# Mutating a minibinder against a YlbF family regulator

The binder covered a largely helical surface of the YlbF family regulator from Streptococcus suis, where a stretch of hydrophobic side chains lay between charged and polar residues.

Target sequence: MELWKDAIYEVLRTFKSSDLMANYTLTLEAVKNDLKSKQLLDDYRRMGIDIRRREQFNKFVSEEEYRIYNEAAENLSQDNILTKFLEYDNQMVDFIEHLDKAIRNCIKEEFTTVYGDNQEQ

Starting binder, 82 residues: NIDFYDIDDDEDDLEEFKEEVKDYLEDEYGVDFDDEEKLKLLDEFVEVLVDFVKFFKSIGFLLENDQVEIVLRAFIIHIVNN

Structure prediction before any mutation:
Amino acid sequence: MELWKDAIYEVLRTFKSSDLMANYTLTLEAVKNDLKSKQLLDDYRRMGIDIRRREQFNKFVSEEEYRIYNEAAENLSQDNILTKFLEYDNQMVDFIEHLDKAIRNCIKEEFTTVYGDNQEQ
Amino acid sequence: NIDFYDIDDDEDDLEEFKEEVKDYLEDEYGVDFDDEEKLKLLDEFVEVLVDFVKFFKSIGFLLENDQVEIVLRAFIIHIVNN
Repeated sequence: MELWKDAIYEVLRTFKSSDLMANYTLTLEAVKNDLKSKQLLDDYRRMGIDIRRREQFNKFVSEEEYRIYNEAAENLSQDNILTKFLEYDNQMVDFIEHLDKAIRNCIKEEFTTVYGDNQEQ
Repeated sequence: NIDFYDIDDDEDDLEEFKEEVKDYLEDEYGVDFDDEEKLKLLDEFVEVLVDFVKFFKSIGFLLENDQVEIVLRAFIIHIVNN
């Protein structure tokens, strides 16, 4: 039985033709074509990945490193090209969260039918 | 803890990644891979997970490790109850 597998691939297939996909890729291309904006985004993402990896693996992150990361975030928000991109990047985050709920609902229905005791928020 | 930021297309890396996913599920969620059906489900899951991550990577979206865990958690519930 592969209902969860089929659901994931169907969502991705449907997403490929969505307005969100089109707008995300369009605004990201605008960022990539501007040297300053690209550097700001790349630096912010590298810092974020490093911090989140260290947090995930229980490694120390200093107050200074958090401060530098927050300054990088403010620099992103001041860039006009990045502001447009970030609007759709935030919608991508929302989409992933909705995908999670859809997957959980598919699994919950399957187990609720059999076991009758699997309610999640 | 699995690090999804570095997923790669190389077949040798994919087998190592599969072992990491297996160890993670055993250690963190107590999944027991004691039969061929569960091992087959693991193979199918890793395939889907890699496809999911590679799709968002190919469009330039930075998929966070906790977002990938959303898909992993759904699969864990399926494995534990089957």

The binder's second helix ran along target Trp4, Ile8, Leu12 and Phe15. The following loop met target Tyr24, Arg45 and Met92, the third helix crossed target Ile96 and Ile107, and the N-terminal loop reached target Arg53 and Gln56.

All structures and effects on binding were computed, not measured. Each mutant was built on, and compared with, the best design so far.

## Y5F

With Y5F, predicted binding weakened. In the binder's N-terminal loop, Tyr5 had rested against target Ile49 and Arg53, whereas phenylalanine touched only Arg53. The hydroxyl group may have helped the side chain span both residues. Tyrosine was retained.

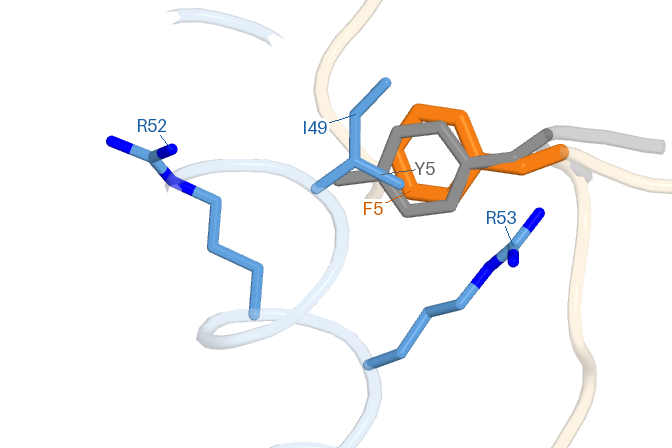
Y5F beside target Ile49, Arg52 and Arg53, with the old side chain gray, the new one orange and target residues blue. Only one of the repeated predictions is pictured each time, with dashes for its possible hydrogen bonds; some don't hold up in repeat predictions, and the text doesn't count them.

## N65R and H78W

The N65R/H78W mutant showed diminished binding in the prediction and was set aside. In the third helix, arginine still touched target Gln56 but lacked the hydrogen bond made by Asn65. Tryptophan, like His78, lay against target Trp4. The lost bond was a plausible cause, although neither mutation was tested alone.

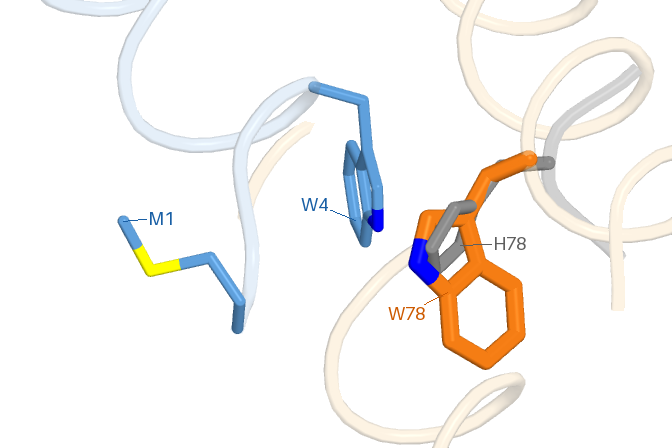
H78W near target Met1 and Trp4, with the old binder laid onto the new pose.

## A74K and F75I

When A74K and F75I were introduced, predicted binding became much looser, and the mutant could not be placed reliably. In the third helix, Ala74 had grazed target Ile103 and Ile107, and Phe75 had met target Trp4. A long, charged lysine may have fitted poorly beside the isoleucines, or the aromatic ring may have been missed. Neither mutation was kept.

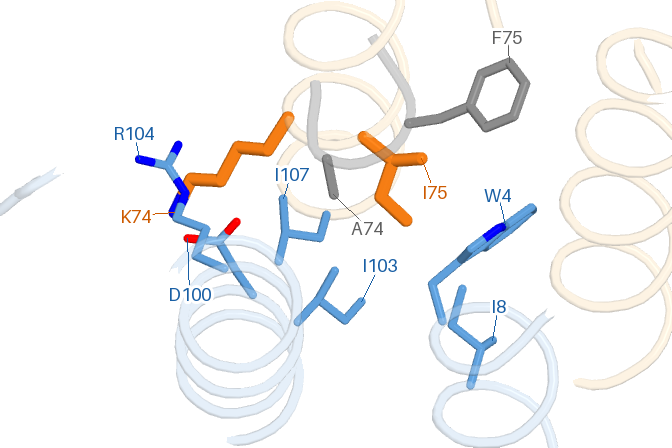
F75I and A74K laid onto the earlier pose, near target Trp4, Ile8, Ile103 and Ile107.

## F61E

F61E was predicted to make a far worse binder and was discarded. From the loop after the second helix, Phe61 had nestled among target Tyr24, Met92 and Val93. Glutamate gave no dependable arrangement of the complex, probably because this nonpolar patch could not repay the cost of stripping water from a carboxylate.

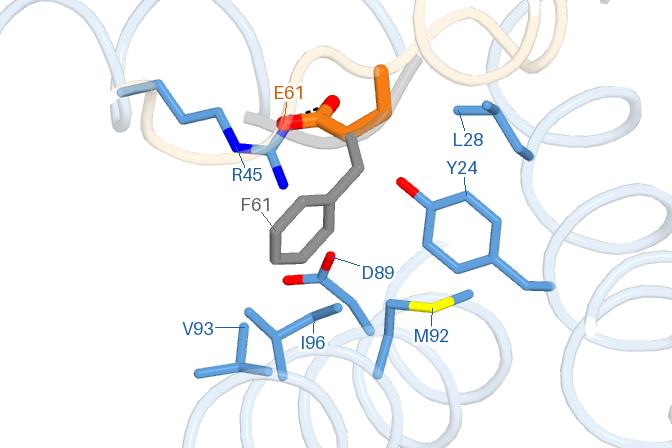
F61E among target Tyr24, Arg45, Met92, Val93 and Ile96.

## E37D

One would expect the E37D mutant to bind more tightly than the starting design. Neither acid at this second-helix position made a persistent contact with the target, so the contacts did not explain the gain. This mutant became the best design so far.

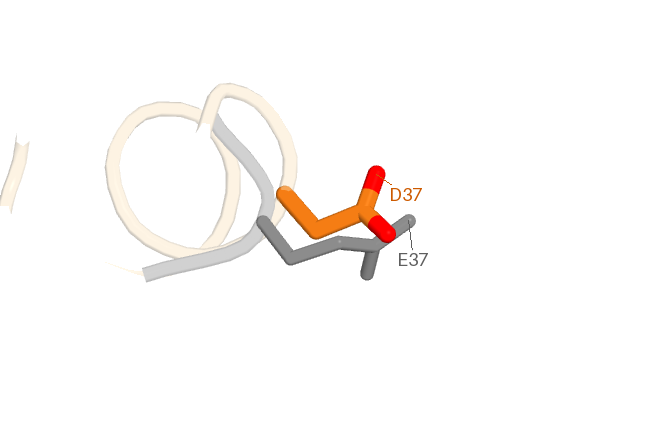
E37D, with no target residue close enough to be drawn.

## A74P

Following A74P, predicted affinity was roughly maintained. Proline packed against target Ile103, which alanine had only brushed, while binder Asp3 and Asn65 lost packing against target Arg53 and Gln56, respectively. These effects may have offset one another, and Ala74 stayed.

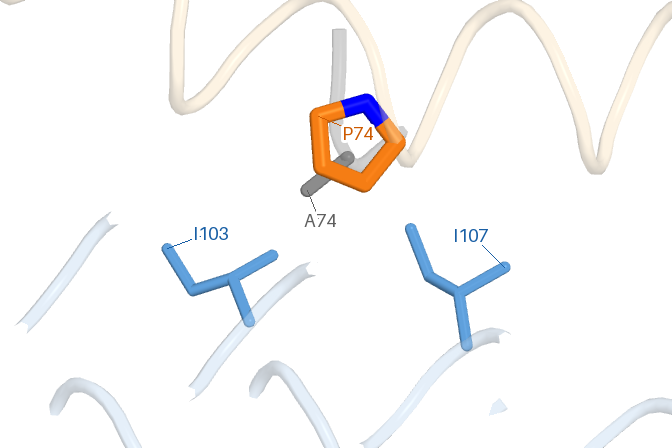
A74P beside target Ile103 and Ile107.

## E44D and V68A

With E44D and V68A, predicted binding improved, and both were carried forward. In the second helix, Asp44 remained near the like charge of target Glu2 but added a salt bridge to target Lys5. Binder position 68 had no lasting target contact before or after. The shorter acid may have placed its charge better, although a contribution from V68A could not be excluded.

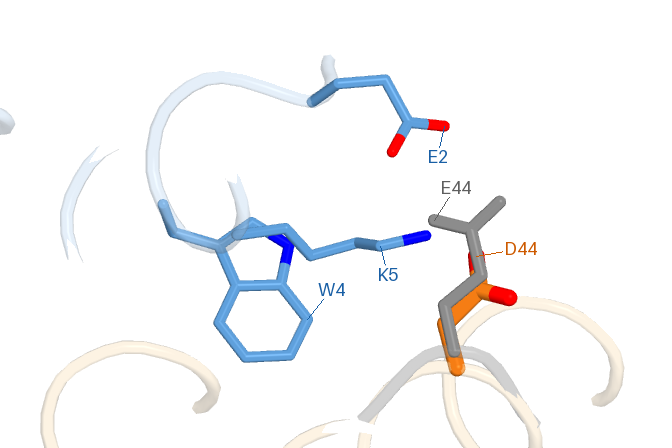
E44D near target Glu2, Trp4 and Lys5.

## D51G and H78F

The D51G/H78F mutant had reduced computed affinity and was dropped. Glycine removed the hydrogen bond and packing between binder Asp51 and target Tyr9, and may also have loosened the second helix. Phe78 met target Ile107 and Phe111, where histidine had met Trp4. The new packing apparently did not make up for the losses.

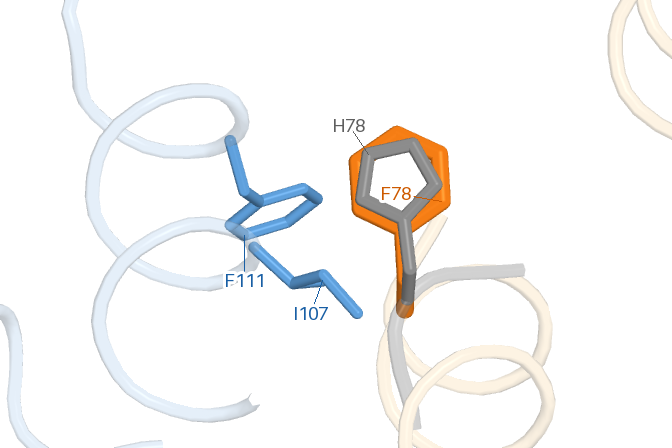
H78F near target Ile107 and Phe111, with the old binder laid onto the new pose.

## E64K and V71G

Introducing E64K and V71G gave much looser predicted binding and an uncertain placement, so neither was adopted. Binder Glu64, in the loop before the third helix, had formed a salt bridge with target Arg52, and Val71, within that helix, had touched target Ile8. Charge repulsion, lost packing and glycine's flexibility could each have contributed.

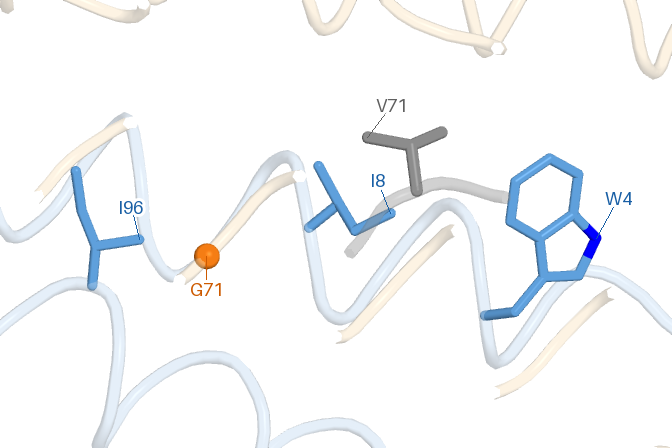
V71G laid onto the earlier pose, near target Trp4, Ile8 and Ile96.

## D44E and I70T

D44E with I70T was modelled as a worse binder and was not kept. Restoring glutamate removed the salt bridge to target Lys5. In the third helix, Ile70 had packed against target Ile96 and Asp100, but the smaller, more polar threonine reached only Asp100. Either loss might have mattered.

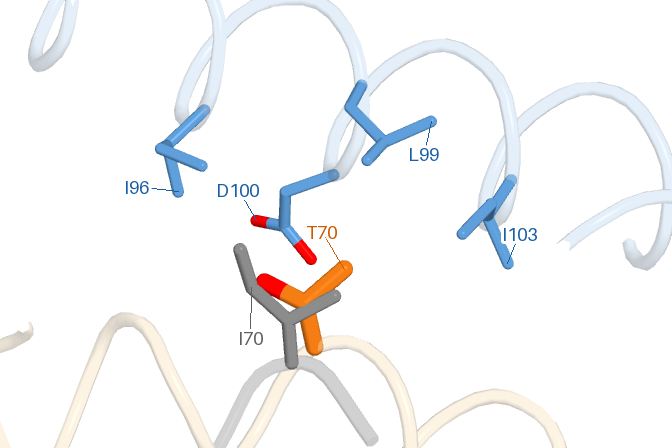
I70T beside target Ile96, Leu99, Asp100 and Ile103.

## N1S and E64S

The N1S/E64S mutant would be expected to bind more tightly, and it became the best design so far. At the binder's N-terminus, serine only skimmed target Gln56 and Phe57, as asparagine had in the parent design. Ser64 gave up the salt bridge to target Arg52, which therefore appeared dispensable. Elsewhere, binder Ile59 gained packing against target Thr25, and binder Asn65 against target Gln56, so the benefit may have been indirect.

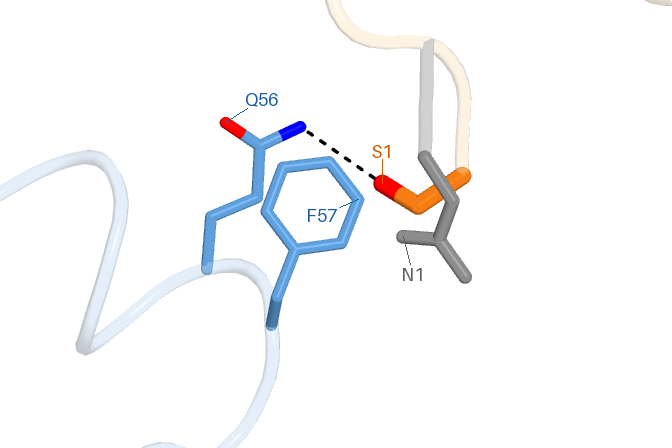
N1S beside target Gln56 and Phe57.

## D44E and L62D

Following D44E and L62D, predicted affinity decreased sharply, and both were rejected. The salt bridge to target Lys5 disappeared again. In the binder's loop, Leu62 had leaned on target Arg45, but aspartate made no stable contact despite its complementary charge. Nonpolar packing may have suited this arginine better, though the two mutations' effects were not separated.

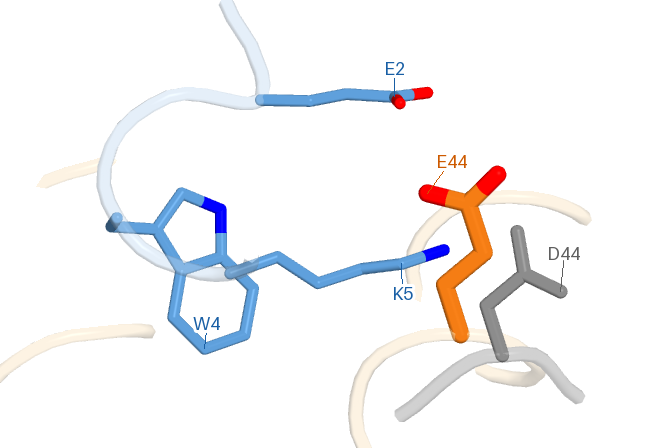
D44E near target Glu2, Trp4 and Lys5.

## D44E and V80A

With D44E and V80A, predicted binding weakened greatly, and neither was retained. Glu44 lost the bridge to target Lys5 and merely grazed target Met1. Neither valine nor alanine at third-helix position 80 consistently touched the target, but nearby Ile77 lost its packing against target Arg104. The repeated declines with D44E suggested a preference for aspartate, although another mutation always accompanied it.

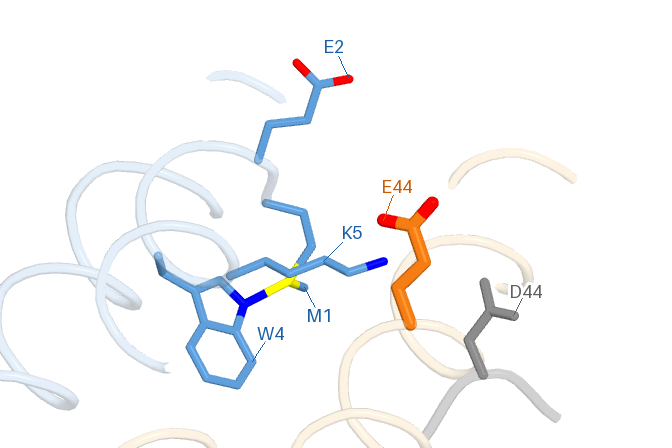
D44E near target Met1, Glu2, Trp4 and Lys5.

## N65G

The N65G mutant showed greatly diminished binding in the model, so asparagine stayed. At the start of the third helix, Asn65 had both hydrogen-bonded to and packed against target Gln56, and glycine did neither. Together with the earlier arginine mutant, this pointed to the value of the hydrogen bond, though added backbone flexibility may also have hurt.

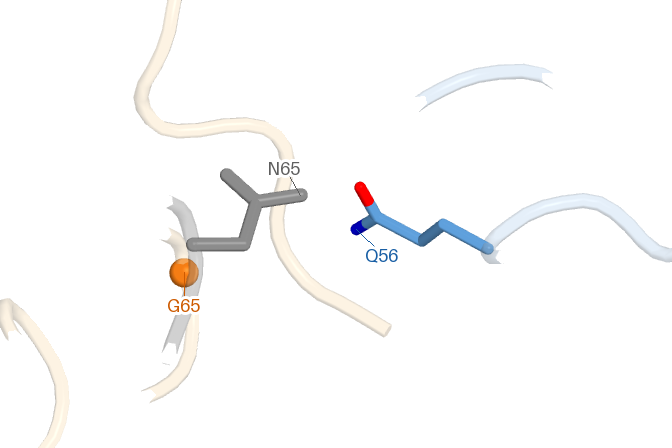
N65G beside target Gln56.

## F61L and R73P

When F61L and R73P were introduced, predicted binding became far looser, with no trustworthy model of the complex, and both were discarded. Leucine may have underfilled the space that Phe61 occupied among target Tyr24, Met92, Val93 and Ile96. Proline removed the arginine that had paired with target Asp100 and could have distorted the third helix.

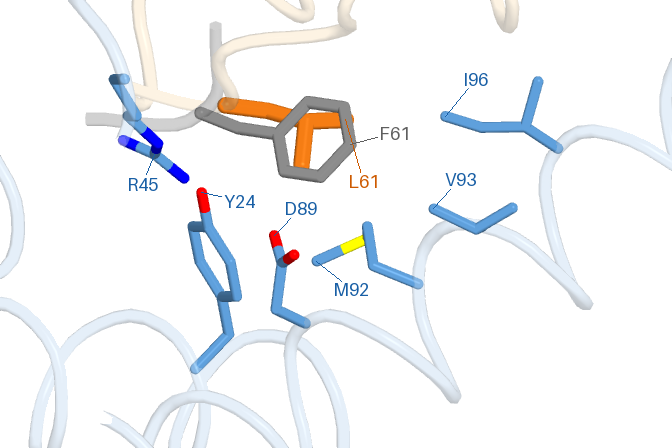
F61L among target Tyr24, Met92, Val93 and Ile96.

## F56Y

F56Y was computed to be a far worse binder, with no reliable position on the target. In the second helix, Phe56 had sat against target Leu12, Phe15 and Met92. Tyrosine added only a hydroxyl, but this hydrophobic cluster probably offered it neither room nor a hydrogen-bonding partner. Phenylalanine was retained.

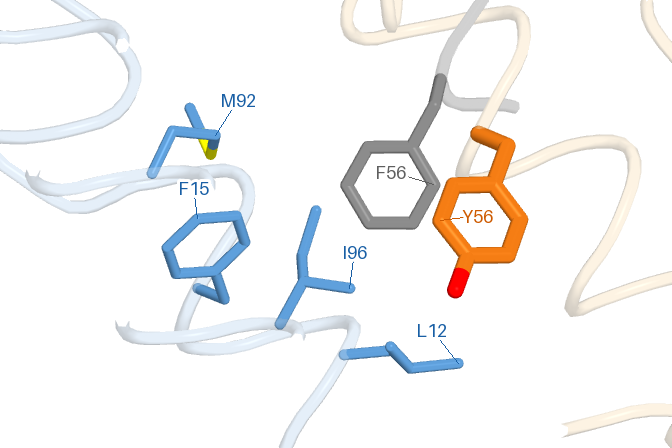
F56Y among target Leu12, Phe15, Met92 and Ile96.

## R73P and H78R

One would expect the R73P/H78R mutant to bind much more weakly, and it was not adopted. Pro73 touched target Ile107 but lacked arginine's salt bridge to target Asp100. Arg78 kept the contact with target Trp4 and added Met1. Both mutants containing R73P fared very poorly, consistent with a cost from the lost bridge or a strained helix, although neither isolated it.

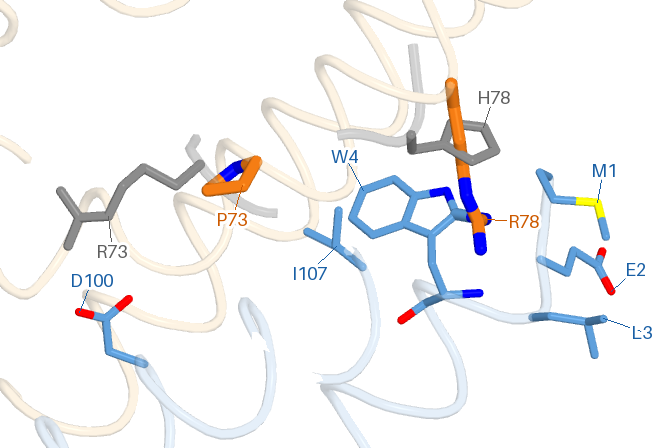
H78R and R73P near target Met1, Trp4, Asp100 and Ile107.

## The final design and what the target favored

The best design overall carried N1S, E37D, E44D, E64S and V68A, and was predicted to bind far better than the starting design.

Final binder: SIDFYDIDDDEDDLEEFKEEVKDYLEDEYGVDFDDEDKLKLLDDFVEVLVDFVKFFKSIGFLLSNDQAEIVLRAFIIHIVNN

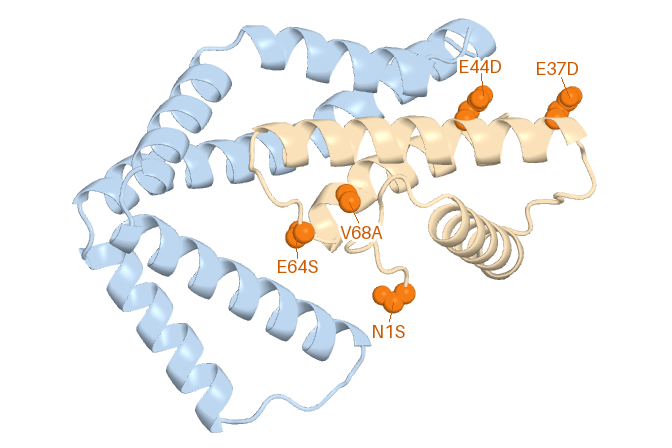
The final complex, with the target pale blue, the binder pale orange and side chains that differ from the start as orange spheres.

The predictions favored a hydrophobic center, most clearly binder Phe56 against target Leu12, Phe15 and Met92, and binder Phe61 against target Tyr24, Met92 and Val93. Binder Phe45, Val48, Phe52 and Phe55 extended this surface but were never mutated. Paired mutations also suggested keeping nonpolar Leu62, Ile70, Val71 and Phe75.

Around that center, the predictions favored particular polar side chains: binder Tyr5 beside target Ile49 and Arg53, and binder Asn65 bonded to target Gln56. Less directly, they supported binder Asp44, Asp51 and Arg73 opposite target Lys5, Tyr9 and Asp100, respectively. Serine sufficed at binder position 64, and aspartate was preferred at 37 without an evident contact. The changes to avoid, on these predictions, were a charge or hydroxyl in the hydrophobic center, glycine in place of contacting helix residues, and probably proline at position 73.